# Mutating a minibinder against a clostridial tautomerase

The target is a tautomerase enzyme from Clostridia, or possibly one domain of it.

Target sequence: MPCINIRLRREGVQLDIKGFAHKLAQQMDIEVERINIIVDYYDETDAFMGSNADQLIIILWISERNEKQFIKNLVKSTADLAKKYFHKEGRSTAVMCNLIKEGHLFISNQIKKEE

Starting minibinder: SSRREREARQEELRRQLQALAARMKEAAAGDGEAAKKELRSLLKELIELLKEMKKNGAPLDVNEKDAAYDALNAVSKKIKIPKSTLYEIVSLIQ

Predicted starting complex, target first:
Amino acid sequence: MPCINIRLRREGVQLDIKGFAHKLAQQMDIEVERINIIVDYYDETDAFMGSNADQLIIILWISERNEKQFIKNLVKSTADLAKKYFHKEGRSTAVMCNLIKEGHLFISNQIKKEE
Amino acid sequence: SSRREREARQEELRRQLQALAARMKEAAAGDGEAAKKELRSLLKELIELLKEMKKNGAPLDVNEKDAAYDALNAVSKKIKIPKSTLYEIVSLIQ
């Protein structure tokens, strides 16, 4: 279950988060219901981005049990689609992927089983 | 108009969207002021087509949305799209 946090400067545009999720699921060949996306908007005065004031920052969480190539593809696809769907082509983009160890994921009332 | 006529109109609009997206990407491969002028005209066509599709109950599917965003981004690499225009197009695509 990929979890995706996208940090964007607030500009008043309505973002097509649903379209992004559906296309990502299609590219990764997974059920769209397995994708979780939250966009966190920040105001210009709440952030310092060094030399790139409108940088796209994305944080991913995914289980370490996934195939290495699948994780790489997810990182690449998320970056490319986010730039396209959130109109950040030509902007600096950072994607940071965190791997969740077995036993460190709880869904519903149970910790995800190791194995 | 009948259900068949409505469905035929929707299919025609979908074909027009795919054709327009392709024209936008092709025109974006061009250079110079003539190419930029054409791209501005194609953006206006896109807005009108998307409005017509909404009016006729023809929402974009996943692939049509992706093609529209591809075309829009290709244009944005060649000309500056005013923010109000960009926001209108994105709202209509959704």
């Amino acid at each position: 279950m990929p979890c995706i946090n996208i940090r964007l400067r607030r500009e008043g545009v309505q973002l097509d988060i649903k379209g992004f999720a559906h296309k990502l699921a299609q590219q990764m060949d997974i059920e769209v219901e397995r994708i979780n996306i939250i966009v966190d908007y920040y105001d210009e005065t709440d952030a310092f981005m060094g030399s790139n004031a409108d940088q796209l920052i994305i944080i991913l969480w995914i289980s370490e049990r996934n195939e290495k190539q699948f994780i790489k593809n997810l990182v690449k696809s998320t970056a490319d689609l986010a730039k396209k769907y959130f109109h950040k082509e030509g902007r600096s983009t950072a994607v940071m992927c965190n791997l969740i160890k077995e036993g460190h994921l709880f869904i519903s009332n149970q910790i995800k089983k190791e194995e | 108009s009948s259900r068949r006529e409505r469905e035929a109109r929707q299919e025609e609009l979908r074909r027009q969207l795919q054709a327009l997206a392709a024209r936008m990407k092709e025109a974006a491969a061009g250079d110079g002021e003539a190419a930029k002028k054409e791209l501005r005209s194609l953006l206006k066509e896109l807005i009108e087509l998307l409005k017509e599709m909404k009016k006729n109950g023809a929402p974009l599917d996943v692939n049509e949305k992706d093609a529209a965003y591809d075309a829009l981004n290709a244009v944005s690499k060649k000309i500056k799209i005013p923010k109000s225009t960009l926001y209108e197009i994105v709202s209509l695509i959704q």

Every structure and every verdict on binding below comes from computation, and none from experiment.

## Helix 3 and an outlying loop

The first candidate carries D70Q, in helix 3 of the binder, and is predicted to stick to the target far less tightly than the starting design. D70 lies against the target's K84 and forms a salt bridge with it. Glutamine is longer and uncharged, and with it the complex can no longer be modelled reliably, which suggests that the charge pairing matters. The starting design remains the template, the best design so far and the one on which the next mutation is made.

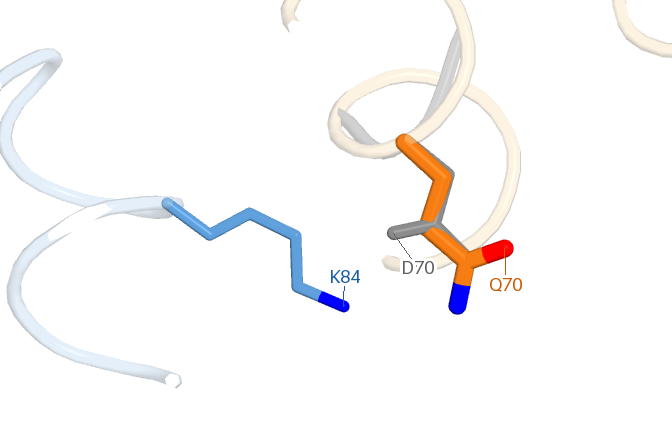
D70Q overlaid on the starting design's pose beside target K84, with the old side chain gray, the new one orange and the target's residues blue. The close-ups each come from a single predicted structure, whose polar contacts are dashed; only those that persist from model to model count as bonds in the text.

N73Q, one turn further along helix 3, appears to help predicted binding. N73 touches the target's K84 and E89 and hydrogen-bonds to the backbone of K84. Q73 keeps both neighbors but moves its hydrogen bond to E89, and the binder's K77 now meets E89 too. The extra methylene probably helps the amide reach this target loop. Although hydrogen bonds from binder Y87 to target E11 and from binder Q94 to the target's Q14 backbone are lost, the candidate becomes the template.

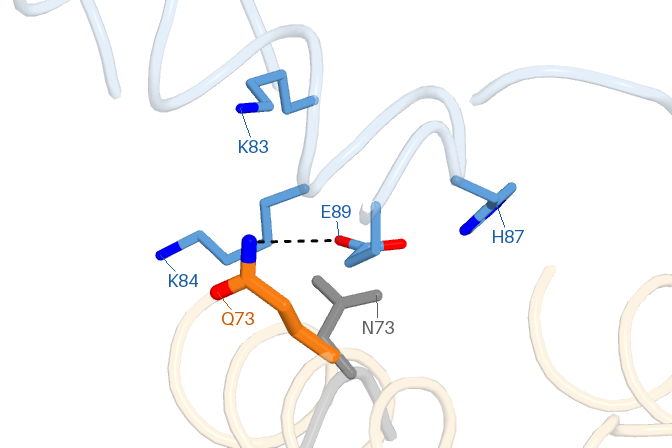
N73Q with target residues K83, K84, H87 and E89.

Carrying D31G, the binder is expected to bind much as the template does. Position 31 lies in a binder loop, where neither aspartate nor glycine makes lasting contact with the target. Losing a charge away from the interface seems to matter little, and the mutation is not kept.

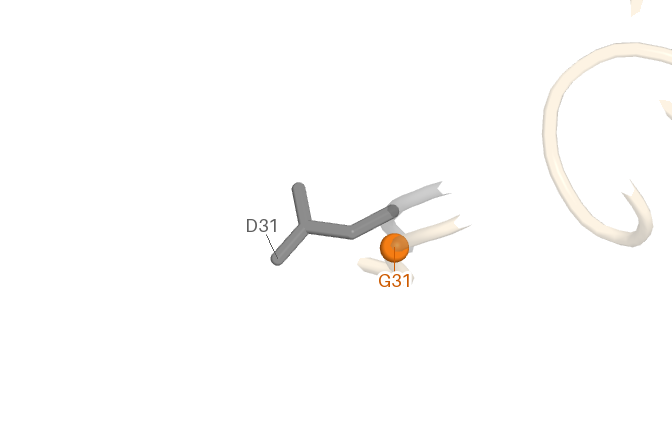
D31G, with no target residue near enough to be drawn.

V62I likewise leaves the modelled grip on the target about as it was. V62, in helix 3, rests against H22 and K23 of a target helix, and I62 does the same. Both side chains are nonpolar and β-branched, and the added carbon finds no new partner. The template keeps its valine.

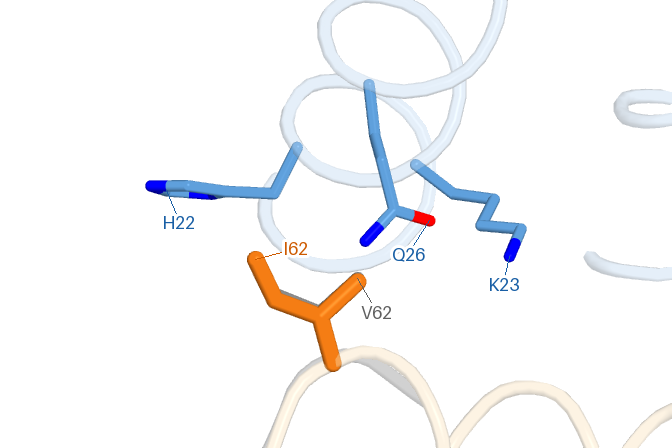
V62I with target residues H22, K23 and Q26.

## The C-terminal end of the binder

Q94H, at the binder's last residue, appears to hurt predicted binding. Q94 lies against the target's D16, whereas H94 touches both Q14 and D16 and hydrogen-bonds to each. These richer contacts do not explain the decline, though hydrogen bonds at an exposed chain end compete with water and may be worth little. The mutation is dropped.

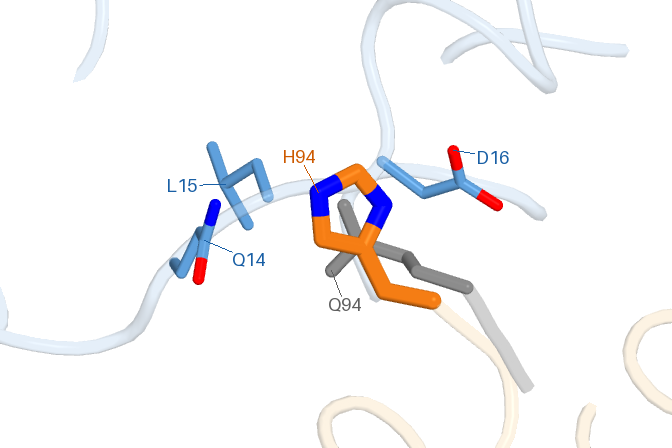
Q94H with target residues Q14, L15 and D16.

With S91Q in helix 4, the binder has about the same predicted affinity as the template. S91 only grazes the target's Q14, and the longer glutamine finds no stable partner. The binder's L86 gains a contact with target V13, to no evident benefit. Position 91 seems peripheral, and the serine stays.

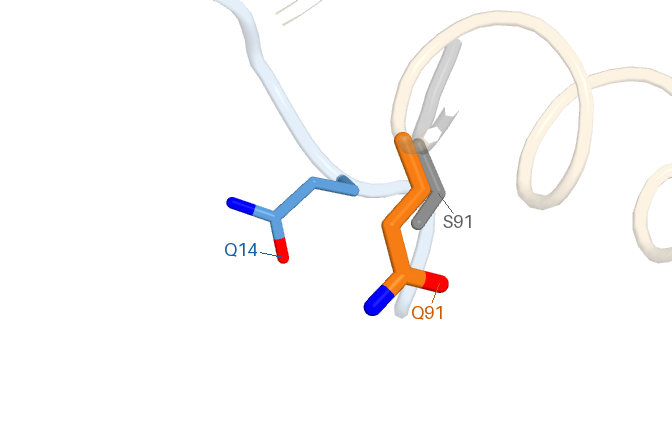
S91Q beside target Q14.

## The face of helix 3

Y69I is predicted to loosen the binder's hold greatly. Y69 lies among the target's D16, K84, Y85 and H87 and hydrogen-bonds to D16, so it links two stretches of the target that are far apart in sequence. Isoleucine has neither the reach of the ring nor its hydroxyl, and the candidate yields no dependable model of the complex. Either loss could be responsible, and Y69 is retained.

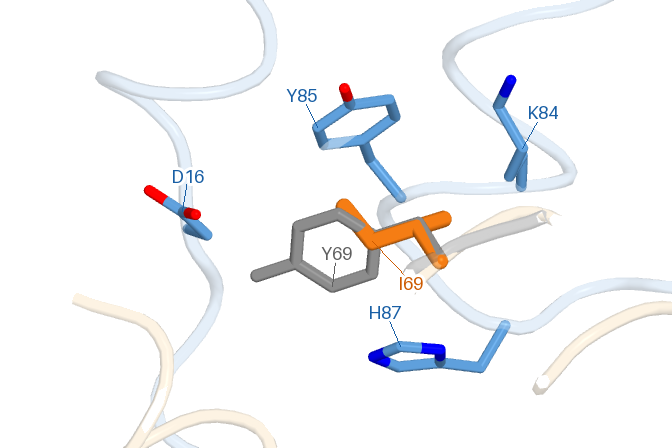
Y69I overlaid on the template's pose, with target residues D16, K84, Y85 and H87.

D66V also does severe harm to computed binding. D66 lies against the target's K23, forms salt bridges with both K23 and K84, and hydrogen-bonds to Y85. A carboxylate suits this spot between lysines, whereas valine can neither balance their charge nor accept a hydrogen bond. No convincing bound arrangement emerges, and the template is unchanged.

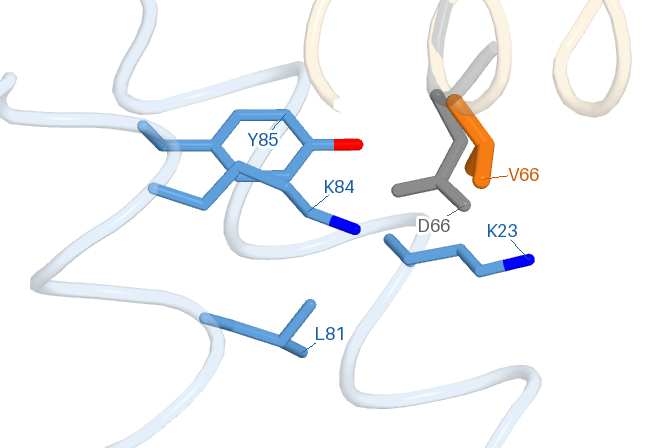
D66V overlaid on the template's pose, with target residues K23, L81, K84 and Y85.

Carrying D70Y, the binder is expected to bind far worse than the template, and its position on the target becomes uncertain. A tyrosine ring could in principle lie along a lysine side chain, but it cannot reproduce the salt bridge from D70 to target K84. Glutamine and tyrosine differ greatly in shape and fare alike, which points to the missing negative charge. D70 stays.

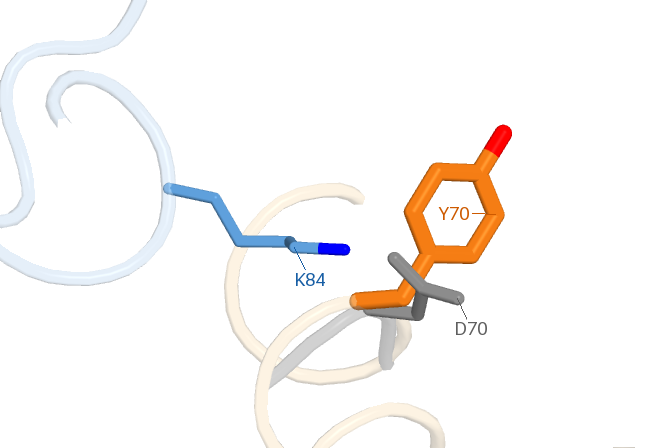
D70Y overlaid on the template's pose beside target K84.

K77N makes the binder stick less tightly in the prediction. K77, further along helix 3, reaches the target's E89, but the shorter, neutral asparagine does not stay in touch with the target. The binder's Q73 also loses its contact and hydrogen bond with E89. A long, positive side chain plausibly helps keep this acidic residue near the helix, and the lysine is retained.

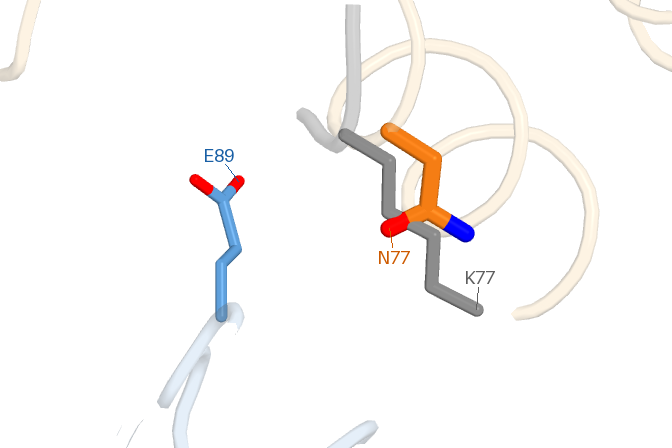
K77N beside target E89.

D66T is strongly detrimental to modelled binding and gives no trustworthy placement of the binder. Unlike valine, threonine can form hydrogen bonds, but it cannot replace the salt bridges to target K23 and K84. Polarity alone therefore seems insufficient. Both replacements are also β-branched, which helices tend to disfavor, so shape may contribute along with charge. The aspartate remains.

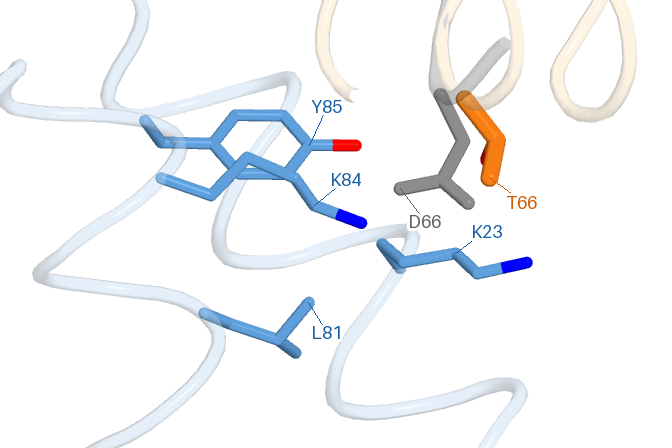
D66T overlaid on the template's pose, with target residues K23, L81, K84 and Y85.

## Helix 4 and the target loops

With L86F, the binder is predicted to bind worse than the template. Leucine and phenylalanine both rest on the target's H87, so the larger ring gains no new partner. Elsewhere, a salt bridge from binder K65 to target D16 and a hydrogen bond from binder Q94 to the target's Q14 backbone reappear. The contacts thus offer no explanation for the loss, and the candidate is set aside.

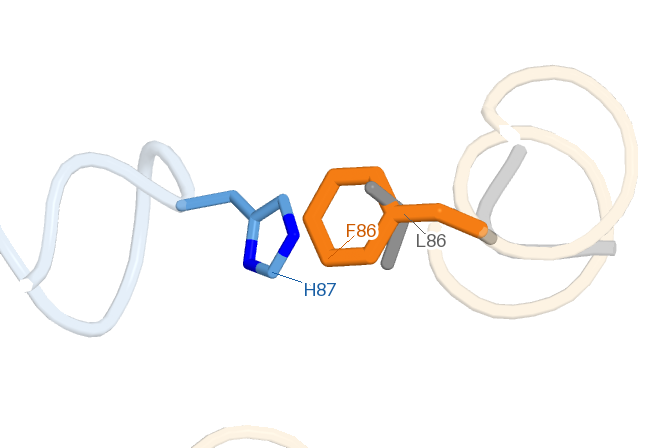
L86F beside target H87.

Y87S, at the next position, tightens the predicted binding. In the model used for this comparison, the binder's Y87 lies on target V13 and hydrogen-bonds to the backbone of E11, whereas S87 bonds to the backbone of Q14. The binder's K83 and L86 now touch V13, and its V90 exchanges target H87 for Q14. Removing the bulky ring may let helix 4 settle closer to this loop, while the short hydroxyl still finds a backbone partner. The new template is N73Q/Y87S.

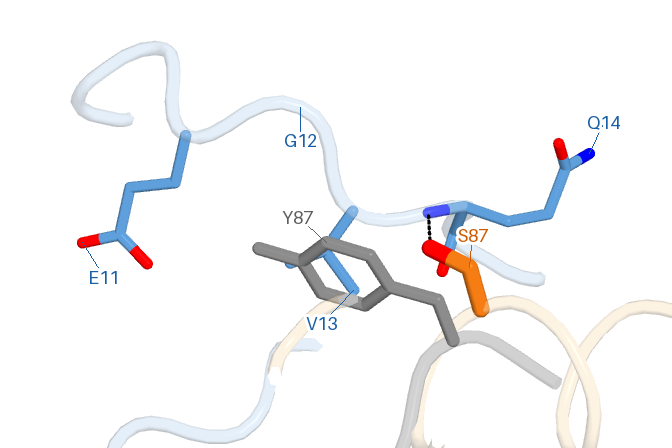
Y87S with target residues E11, G12, V13 and Q14.

## Helices 3 and 4 and the chain terminus

Q73Y, back in helix 3, appears neutral for computed binding. The tyrosine keeps the contacts with target K84 and E89 and extends to the target's K83, but gives up the hydrogen bond to E89. The binder's N63 gains a hydrogen bond to target K23, while its Y69 loses touch with K84. Gains and losses seem to cancel, so this position has room for a ring without profiting from it. Q73 is kept.

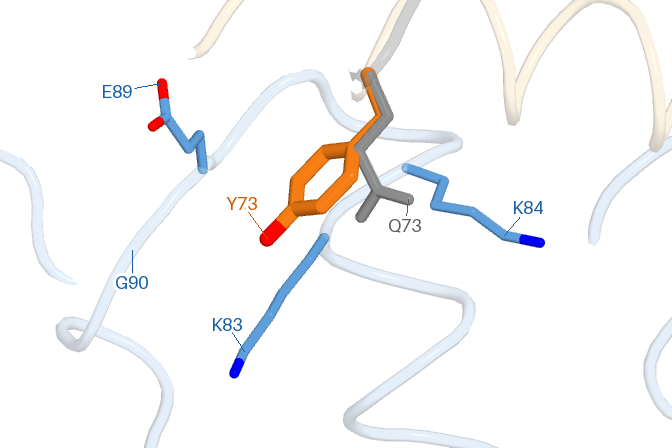
Q73Y with target residues K83, K84, E89 and G90.

Carrying K65G, the binder is expected to bind far worse than the template, and no reliable complex is obtained. K65 only brushes the target's D16 and Y85 here, so its contacts hardly account for so large an effect. Glycine may destabilize helix 3 right beside D66, and it also removes a positive charge that pairs with target D16 in some earlier models. The lysine stays.

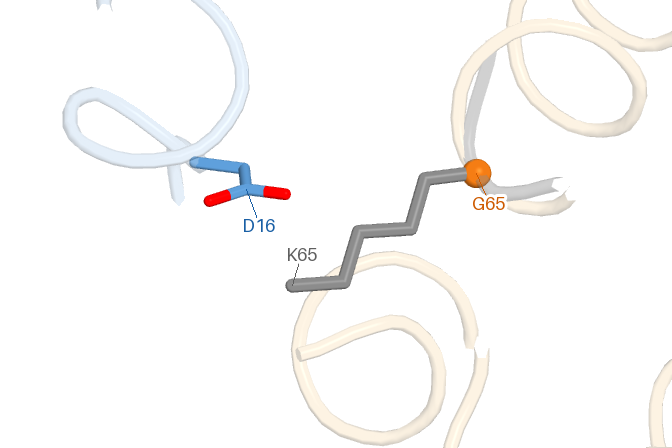
K65G overlaid on the template's pose beside target D16.

D70Y, now tried on the template containing S87, is again predicted to weaken the hold greatly. The salt bridge to target K84 is forfeited as before, and the binder again finds no well-defined position. The improvement in helix 4 apparently cannot compensate, and the mutation is discarded.

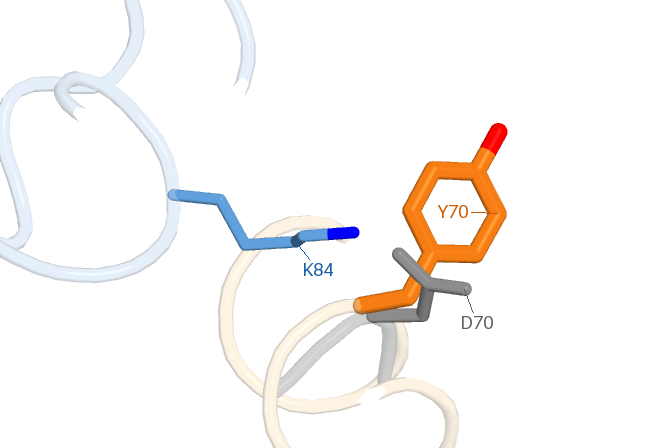
D70Y overlaid on the N73Q/Y87S template's pose beside target K84.

I93K, near the end of helix 4, sharply reduces predicted binding and leaves the bound structure unresolved. I93 makes only glancing contact with the target's D16, which does not explain the result. A lysine might seem a good partner for that aspartate, but the target's K18 is also nearby and could repel it. Alternatively, the isoleucine may help hold the binder's own helices together. I93 is retained.

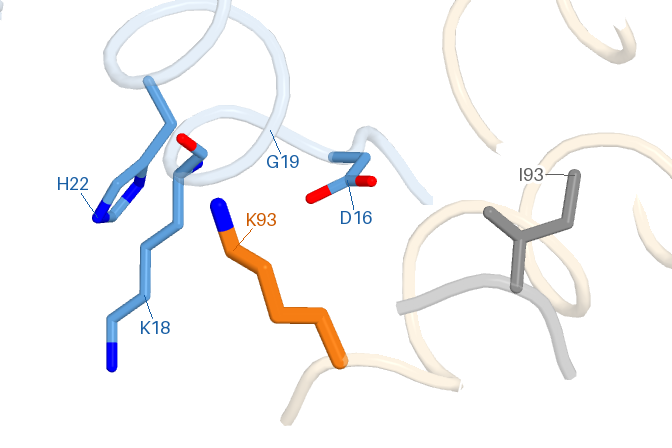
I93K overlaid on the template's pose, with target residues D16, K18, G19 and H22.

With Q94M, the binder is expected to bind better than the template. Q94 touches only the target's D16, while M94 lies along both Q14 and D16, and the binder's N63 gains a hydrogen bond to target K23. Histidine reached the same residues on an earlier template and fared worse, so reaching them is not enough. A flexible, nonpolar chain may cover their carbon atoms more comfortably than a rigid, polar ring. This candidate becomes the template.

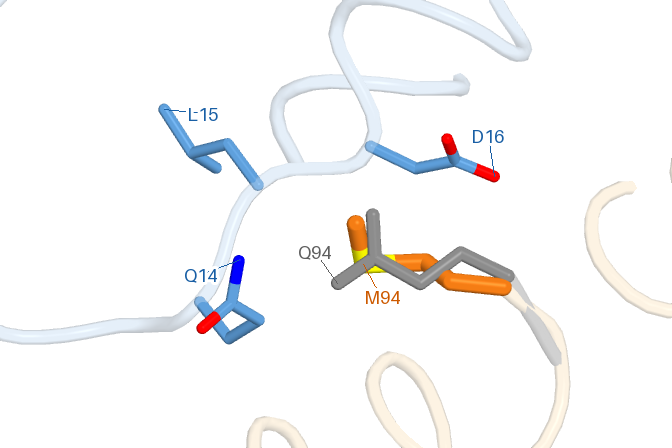
Q94M with target residues Q14, L15 and D16.

Y69F makes the binder stick far less tightly in the prediction, with no credible model of the complex. In this template, Y69 contacts the target's D16, K84 and Y85 and hydrogen-bonds to D16. Phenylalanine preserves the ring and removes only the hydroxyl. Since isoleucine lacks that group too, the hydrogen bond to D16 is the likeliest common explanation. The tyrosine stays.

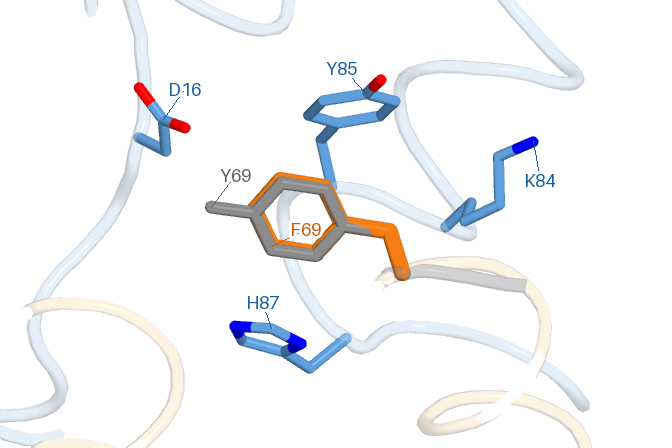
Y69F overlaid on the template's pose, with target residues D16, K84, Y85 and H87.

## The interface as a whole

The best design is N73Q/Y87S/Q94M. It is predicted to bind far better than the starting design, and its interface is modelled with confidence.

Final sequence: SSRREREARQEELRRQLQALAARMKEAAAGDGEAAKKELRSLLKELIELLKEMKKNGAPLDVNEKDAAYDALQAVSKKIKIPKSTLSEIVSLIM

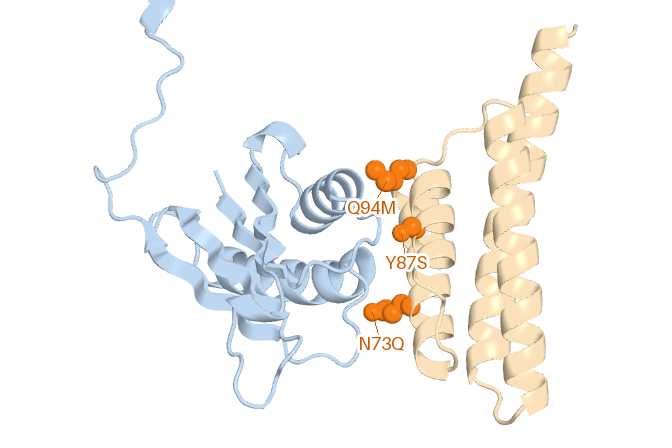
The whole final complex, with the target pale blue, the binder pale orange and the side chains that differ from the start as orange spheres.

The predictions favor a charged and polar core on the binder's helix 3. It consists of an aspartate at 66 between target K23 and K84, another at 70 facing K84, and a tyrosine at 69 whose hydroxyl reaches target D16. Every replacement tried at these positions brings a large predicted loss. At one end of this core, valine or isoleucine at 62 suits target H22 and K23, and the binder's N63, never varied, hydrogen-bonds to K23 and Q26. At the other end, target E89 is better served by glutamine or tyrosine than by asparagine at 73, and by lysine than by asparagine at 77.

Along the target loop from V13 to D16, the models prefer modest side chains from helix 4 and the terminus. Serine at 87 bonds to the Q14 backbone, while leucine at 86, valine at 90 and a flexible methionine at 94 supply nonpolar contact. The substitutions tried at 31 and 91 make little difference.

The predictions argue against neutralizing either core aspartate, removing the hydroxyl at 69, or placing the aromatic rings tested at 86, 87 and 94. They also disfavor glycine at 65 and lysine at 93, where the original residues scarcely meet the target yet appear important to the modelled complex.